# Side-chain replacements in a minibinder against a single-stranded DNA-binding protein

Target, a single-stranded DNA-binding protein from Eubacteriales: MNKVILSGRLVADPETKYFNKDNGEESAVSRYTLAVQRIGKKEEHDSADFVRCVCFGVRASFCEKYLKKGMKMLVSGYLHTGSFKDKDGKTVYTTDVNVDEQEFAETKKKENESNYVPGEDLPFN

Starting binder, 68 residues: SRRRFYWKLYFAWQRRDYLMREVEEALAAALRAGEESPGAPEARAAARRRRVEEEFERQLREIFREFQ

The site lay mainly on the target's strands, where aromatic residues such as Phe19, Phe56, Tyr78 and Phe84 sat among charged ones such as Arg31, Asp86 and Asp96. The binder's first helix ran across this surface, while its second helix reached target residues 17 to 21.

All structures were computed, as was every verdict on whether binding rose, fell or held; nothing was measured. Each design was built from and compared with the parent, the best sequence up to that point.

## The start of helix 1 and the edges of the site

Design 1 combined Tyr6Ile and Phe64Asn. Binder Tyr6 had rested against target Ser27, Phe56 and Gly57, and Phe64 had covered target Phe19, Asn20 and Lys21. The design ranked worse. Ile6 reached only Phe56, and Asn64 left Phe19, merely grazing its neighbours. Reduced aromatic coverage was a plausible cause, though either replacement could have been responsible.

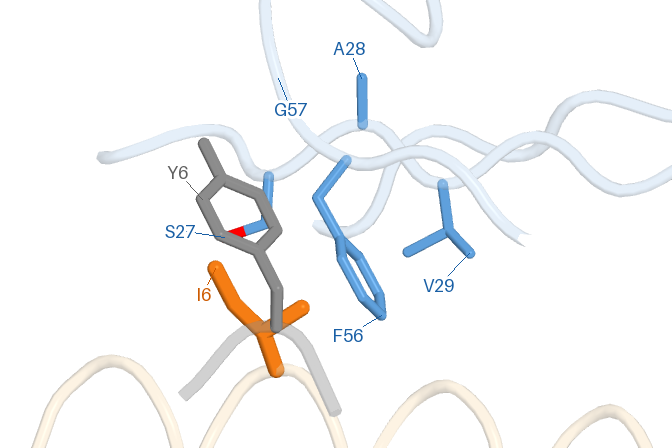
Tyr6Ile near target Ser27, Phe56 and Gly57, with the old side chain gray, the new one orange and target residues blue. Dashes in these pictures mark polar contacts in a single prediction; the description keeps to bonds found in a majority of the models.

Design 2 carried Arg15Gln, at a first-helix position that leaned on target Phe84. Its rank was essentially unchanged, and the starting sequence remained the parent. Gln15 kept the Phe84 contact and added a hydrogen bond to the backbone of target Lys85, but binder Gln14 lost its bond to target Asp96, perhaps cancelling the gain.

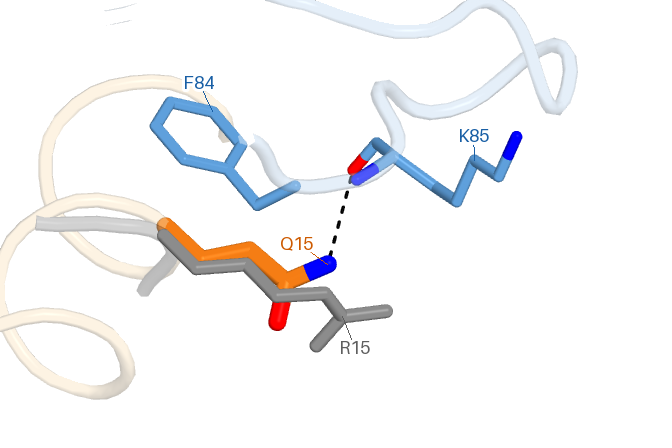
Arg15Gln beside target Phe84 and Lys85.

Arg3Phe and Leu9Ile made up design 3. Binder Arg3 had lain along target Tyr78 and formed a salt bridge with Asp100, while Leu9 touched target Phe19. By the model, this design was far less likely to bind. Ile9 still met Phe19, but Phe3 found no stable partner, and binder Leu60 slipped off Phe19. The lost arginine contacts may have mattered, as may the poorer helix-forming tendency of isoleucine.

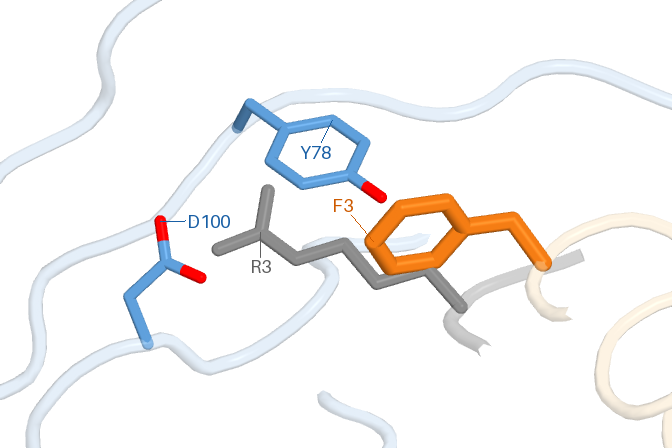
Arg3Phe with target Tyr78 and Asp100.

Design 4 introduced Phe5Pro and Trp7Leu. Phe5 had contacted target Lys21 and Ser27; Trp7 had spanned target Phe56, His80 and Gly82 and hydrogen-bonded to His80. The design ranked far worse, and the model could not place it reliably on the target. Proline can distort a helix, and leucine lacks the breadth and hydrogen-bond donor of tryptophan, so either might have undermined the fit.

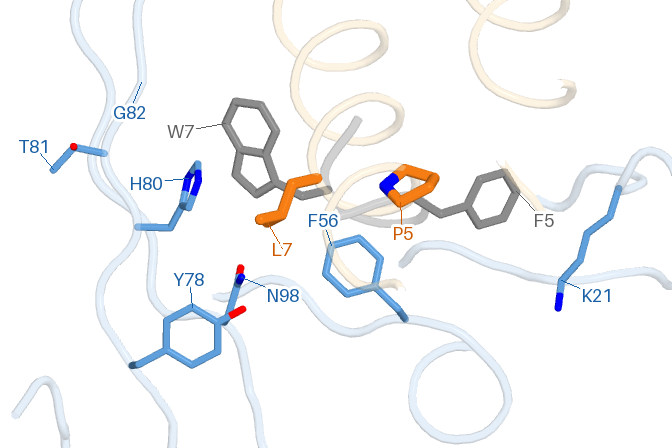
Trp7Leu and Phe5Pro among target Lys21, Phe56, His80 and Gly82.

## The central strands and their surroundings

In design 5, Gln14Tyr replaced a binder side chain that hydrogen-bonded to target Asp96. The ranking held about level, and the parent was kept. Tyr14 gave up that bond but lay against target Arg52, Phe84 and Thr94, and binder Tyr10 gained a hydrogen bond to Arg52. In this parent, the exchange appeared to be an even one.

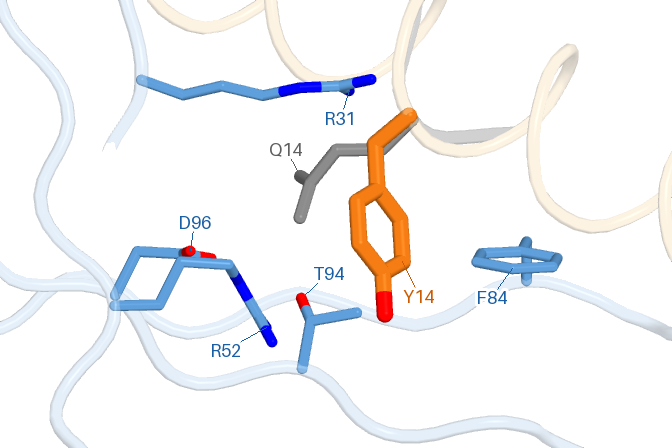
Gln14Tyr with target Arg52, Phe84, Thr94 and Asp96.

Design 6 reversed a charge on the second helix with Arg48Glu. The arginine had only brushed target Lys87. By the model, binding was about as likely as before, so the replacement was not retained. Glu48 made no lasting contact, suggesting that it lay too far out to profit from the lysine's opposite charge.

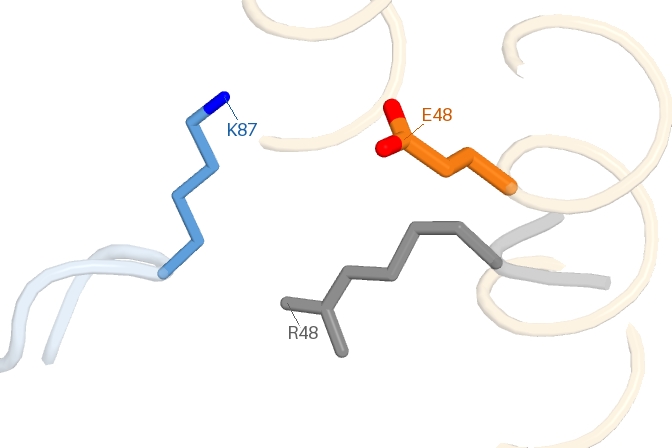
Arg48Glu and target Lys87.

Asp17Asn, in design 7, neutralised the binder residue that formed a salt bridge with target Arg31. This design ranked alongside the parent without displacing it. Asn17 had no consistent target partner, so the bridge seemed to contribute little, as is common for ion pairs exposed to water.

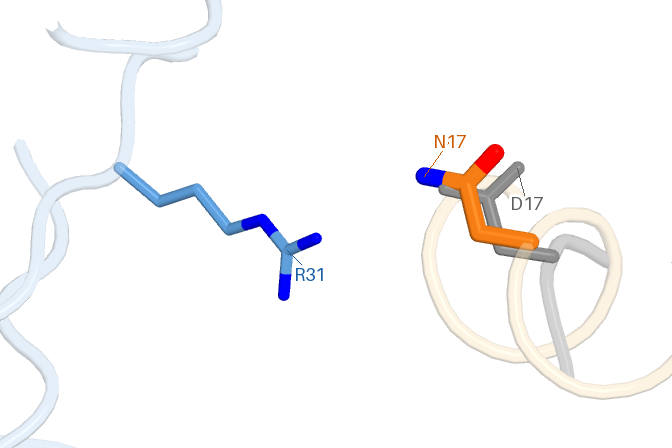
Asp17Asn opposite target Arg31.

Design 8 paired Phe5Tyr with Tyr6Lys. The two original rings had between them touched target Lys21, Ser27, Phe56 and Gly57. The rank hardly moved, and the parent stood. Tyr5 retained only Lys21, and Lys6 only Phe56. Because Ile6 had lost the same contacts as Lys6, the decline in design 1 more probably came from Phe64Asn, or from the branched shape of isoleucine, than from losing the Tyr6 ring.

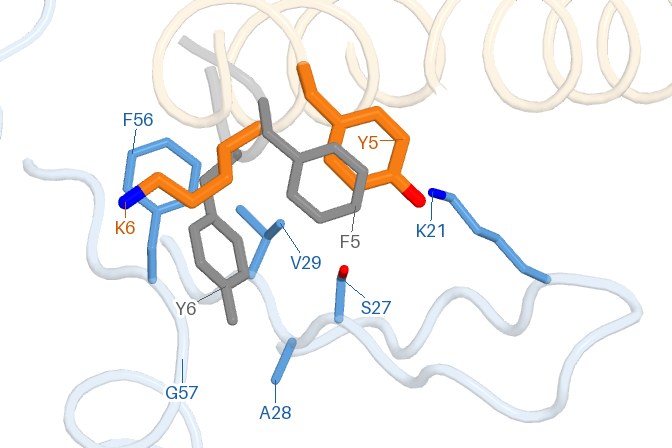
Tyr6Lys and Phe5Tyr near target Lys21, Ser27, Phe56 and Gly57.

## The stretch from target Ser83 to Lys87

Design 9 carried Phe11Asn, at a binder position whose ring sat against target Ser83 and Phe84. It was more likely to bind, by the model, and became the parent. Asn11 hydrogen-bonded to the Ser83 backbone. Further along the helix, Arg15 gained a bond to the Lys85 backbone and Leu19 reached Lys87, although Glu22 lost its bond to the Lys87 backbone. A small amide probably suited the exposed polar groups of this strand better than a ring, which had shifted towards target His80 and Gly82 in several earlier designs.

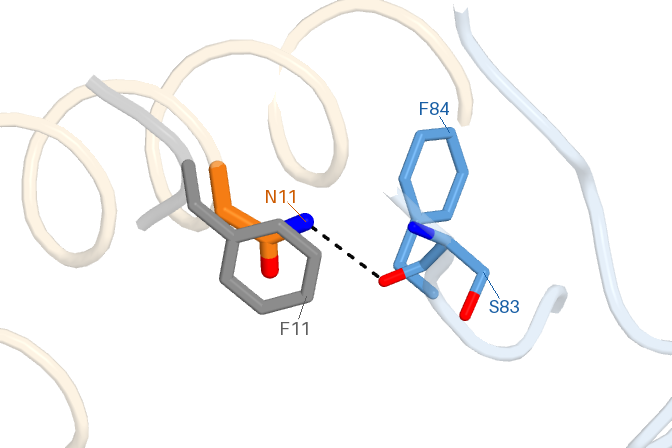
Phe11Asn beside target Ser83 and Phe84.

Design 10 added Arg15Gln and Glu22Gln. Binder Arg15 had touched target Phe84 and bonded to the Lys85 backbone, while Glu22 sat close to the like charge of target Asp86. The design ranked better and became the parent, carrying both replacements forward with Asn11. Gln15 preserved the arginine's contacts. Gln22 hydrogen-bonded to Asp86 and the Lys87 backbone, and binder Tyr10 gained a bond to target Arg52. Relief of charge repulsion was an attractive explanation, but Glu22Gln was never tested alone.

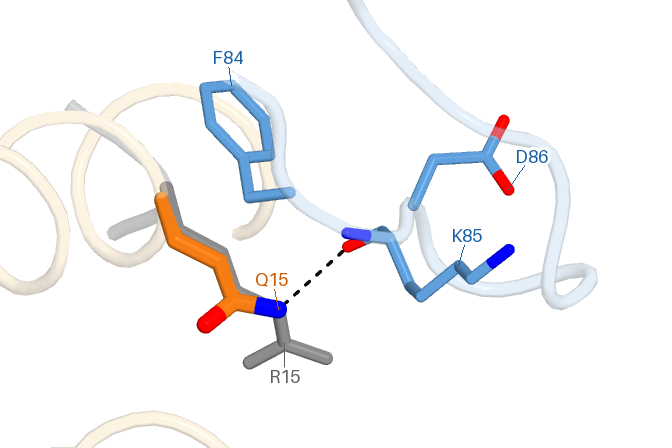
Arg15Gln alongside target Phe84, Lys85 and Asp86.

## The middle of helix 1 and its flanks

Design 11 combined Gln14Tyr with Val23Thr. In this parent, binder Gln14 rested on target Phe84, and Val23 had no regular target contact. The result ranked far worse. Thr23 stayed clear of the target, while Tyr14 again met Arg52, Phe84 and Thr94. Hydrogen bonds disappeared between binder Tyr10 and Arg52, Asn11 and Ser83, and Gln15 and Lys85, suggesting that the ring had disturbed its neighbours.

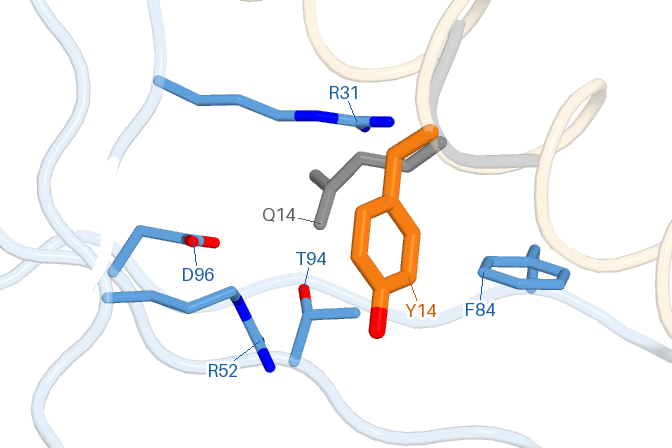
Gln14Tyr amid target Arg52, Phe84 and Thr94.

Arg3Leu accompanied Gln14Tyr in design 12. Binder Arg3 had both lain against and hydrogen-bonded to target Tyr78, and Gln14 had touched Phe84. The model rated binding much less likely. Leu3 moved to target Phe56, Tyr14 took up the same contacts as before, and the same hydrogen bonds were lost. The recurring pattern pointed towards Tyr14, leaving the cost of Leu3 unresolved.

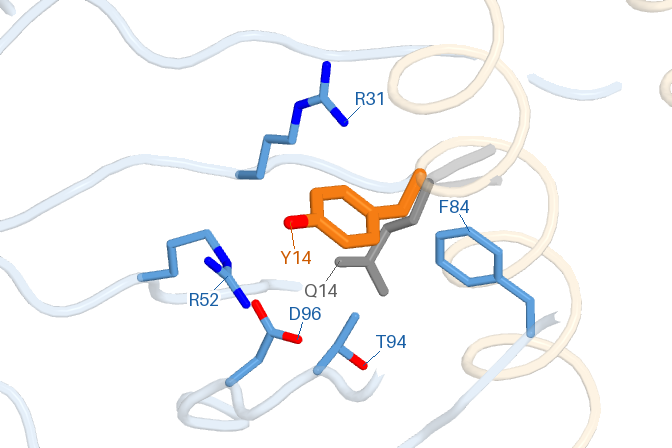
Gln14Tyr facing target Arg52, Phe84 and Thr94.

Design 13 joined Asn11Ile to Gln14Tyr, replacing the binder amides that bonded to the target Ser83 backbone and contacted Phe84, respectively. It ranked worse. Ile11, which has no side-chain hydrogen-bonding group, only skimmed Ser83, Phe84 and Thr94, while Tyr14 again lay against Arg52, Phe84 and Thr94. The bonds from Tyr10 and Gln15 survived, which may explain why the decline was milder than in the two preceding designs.

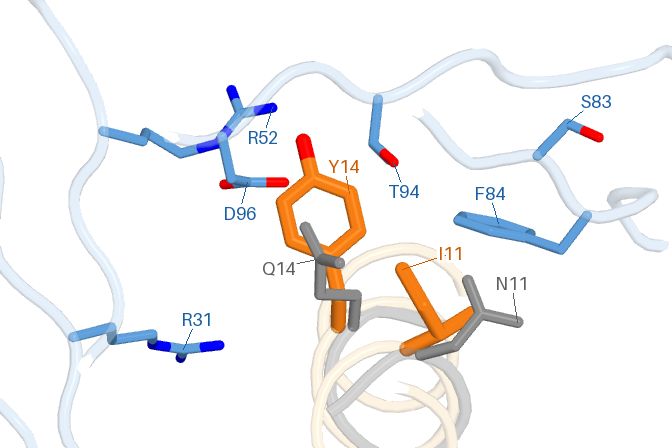
Gln14Tyr and Asn11Ile near target Arg52, Ser83, Phe84 and Thr94.

Design 14 contained Leu9Ala and Gln15Arg. Binder Leu9 had touched target Phe19, and Gln15 had engaged Phe84 and the Lys85 backbone. By the model, it was less likely to bind. Both new residues kept those partners, but binder Arg3 drew away from Tyr78 and Tyr10 lost its bond to Arg52. Alanine's smaller surface may have loosened the helix, although an effect of Arg15 could not be excluded.

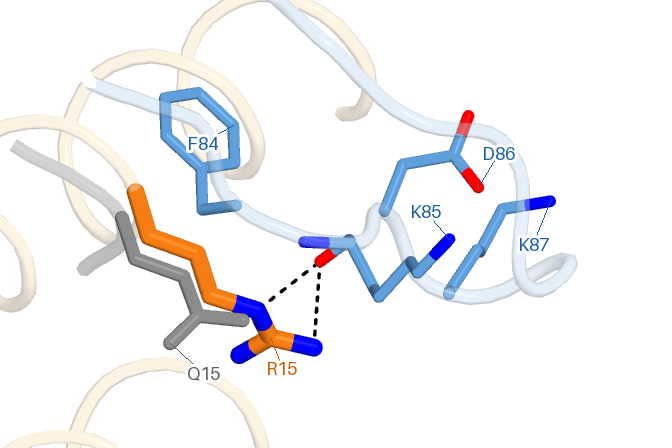
Gln15Arg by target Phe84, Lys85, Asp86 and Lys87.

Design 15 carried Gln14Tyr alone, in place of the glutamine resting on target Phe84. It ranked far worse. Tyr14 contacted Arg52, Phe84 and Thr94, and binder Tyr10, Asn11 and Gln15 lost their bonds to Arg52, Ser83 and Lys85. This replacement was therefore enough to account for the declines in designs 11 and 12. It had been neutral in the starting binder, which lacked those bonds, so the bulky ring probably conflicted with the newer polar arrangement.

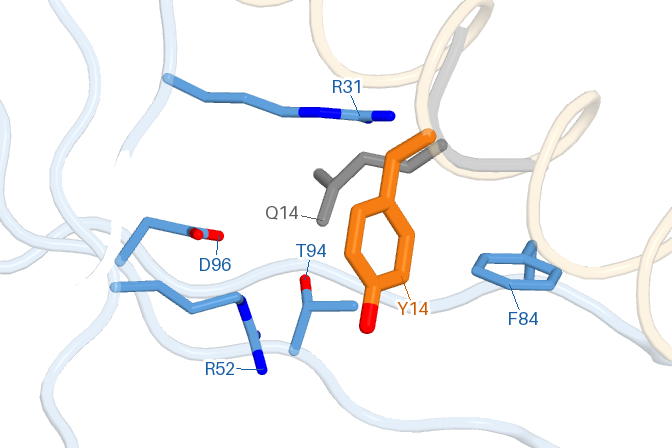
Gln14Tyr between target Arg52, Phe84 and Thr94.

## The ends of the interface

Design 16 brought together Arg3Asp and Leu19Ala. Binder Arg3 had engaged target Tyr78, and Leu19 had lain against target Asp86 and Lys87. Binding became less likely, by the model. Asp3 scarcely reached Tyr78, Ala19 lost contact with the target, and binder Gln22 let go of Asp86. The shorter side chains apparently loosened both ends of the contact, in unknown proportions.

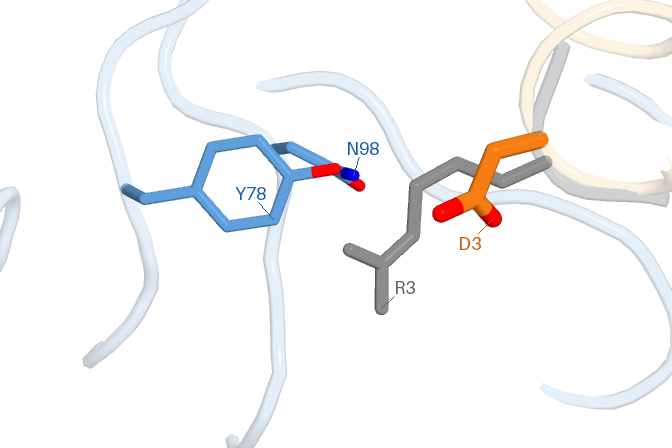
Arg3Asp with target Tyr78 and Asn98.

In design 17, Gln15Arg was paired with Leu60Met. Gln15 had contacted target Phe84 and the Lys85 backbone, and Leu60, on the second helix, had touched target Phe19. The design ranked worse. Both replacements maintained these contacts, yet binder Leu19 parted from Lys87 and Gln22 from Asp86. Both designs that restored Arg15 had now declined, hinting that glutamine suited this parent better, though each included another replacement.

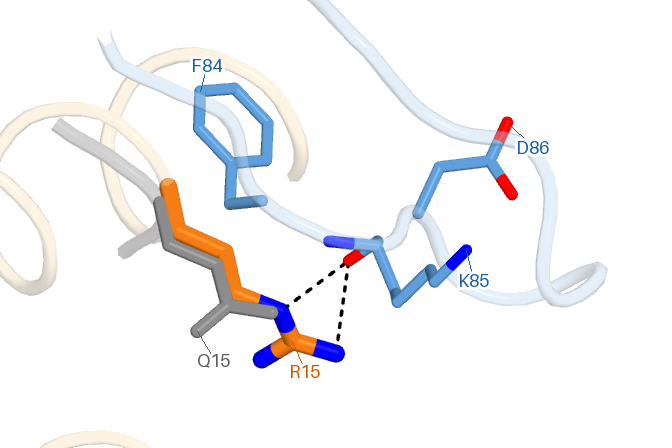
Gln15Arg next to target Phe84, Lys85 and Asp86.

Design 18 carried Val23Thr alone, at a first-helix position with no persistent target contact. Its rank was about unchanged, and the parent was retained. Thr23 also stayed off the interface, consistent with Tyr14 having caused the decline in design 11.

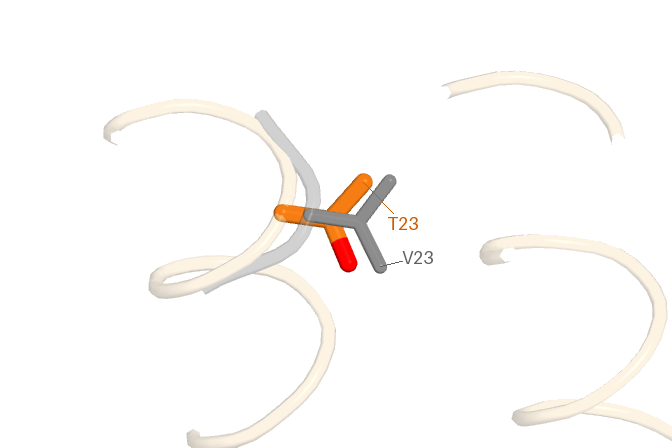
Val23Thr, with no target residue close enough to be drawn.

## The resulting interface

The best sequence overall was design 10: SRRRFYWKLYNAWQQRDYLMRQVEEALAAALRAGEESPGAPEARAAARRRRVEEEFERQLREIFREFQ

It differed from the starting binder by Phe11Asn, Arg15Gln and Glu22Gln, ranked better than it, and had a confidently predicted interface.

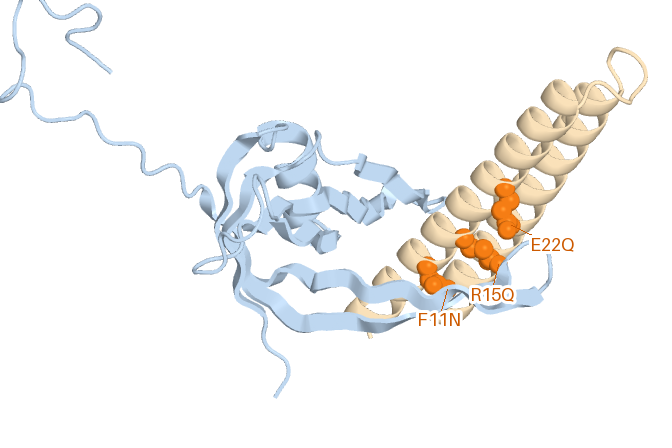
The whole final complex, with the target pale blue, the binder pale orange and side chains that differ from the start as orange spheres.

The predictions favored a helix with an aromatic face on the target's central strands. Binder Trp7 lay over target Val54, Phe56 and His80, Tyr10 bonded to Arg52 and Asp96, Trp13 covered Val29 and Arg31, and Tyr18 met Phe84 and Val92. Of these, only Trp7 was replaced, and never alone, so their importance was inferred mainly from contacts. Binder Leu9, Phe56, Leu60 and Phe64 formed a hydrophobic cluster around target Phe19. Long side chains at Arg3 and Leu19 also seemed worth keeping, although that evidence came from paired replacements.

Along target Ser83 to Lys87, the predictions favored neutral amides able to hydrogen-bond to the backbone: most clearly asparagine at binder position 11, and jointly glutamine at 15 and 22. They argued against tyrosine at 14 once those amides were in place and, less directly, against an acid facing target Asp86 or proline within the first helix. Binder positions 17, 23 and 48, and positions 5 and 6 together, tolerated conservative or polar replacements without any predicted gain in binding.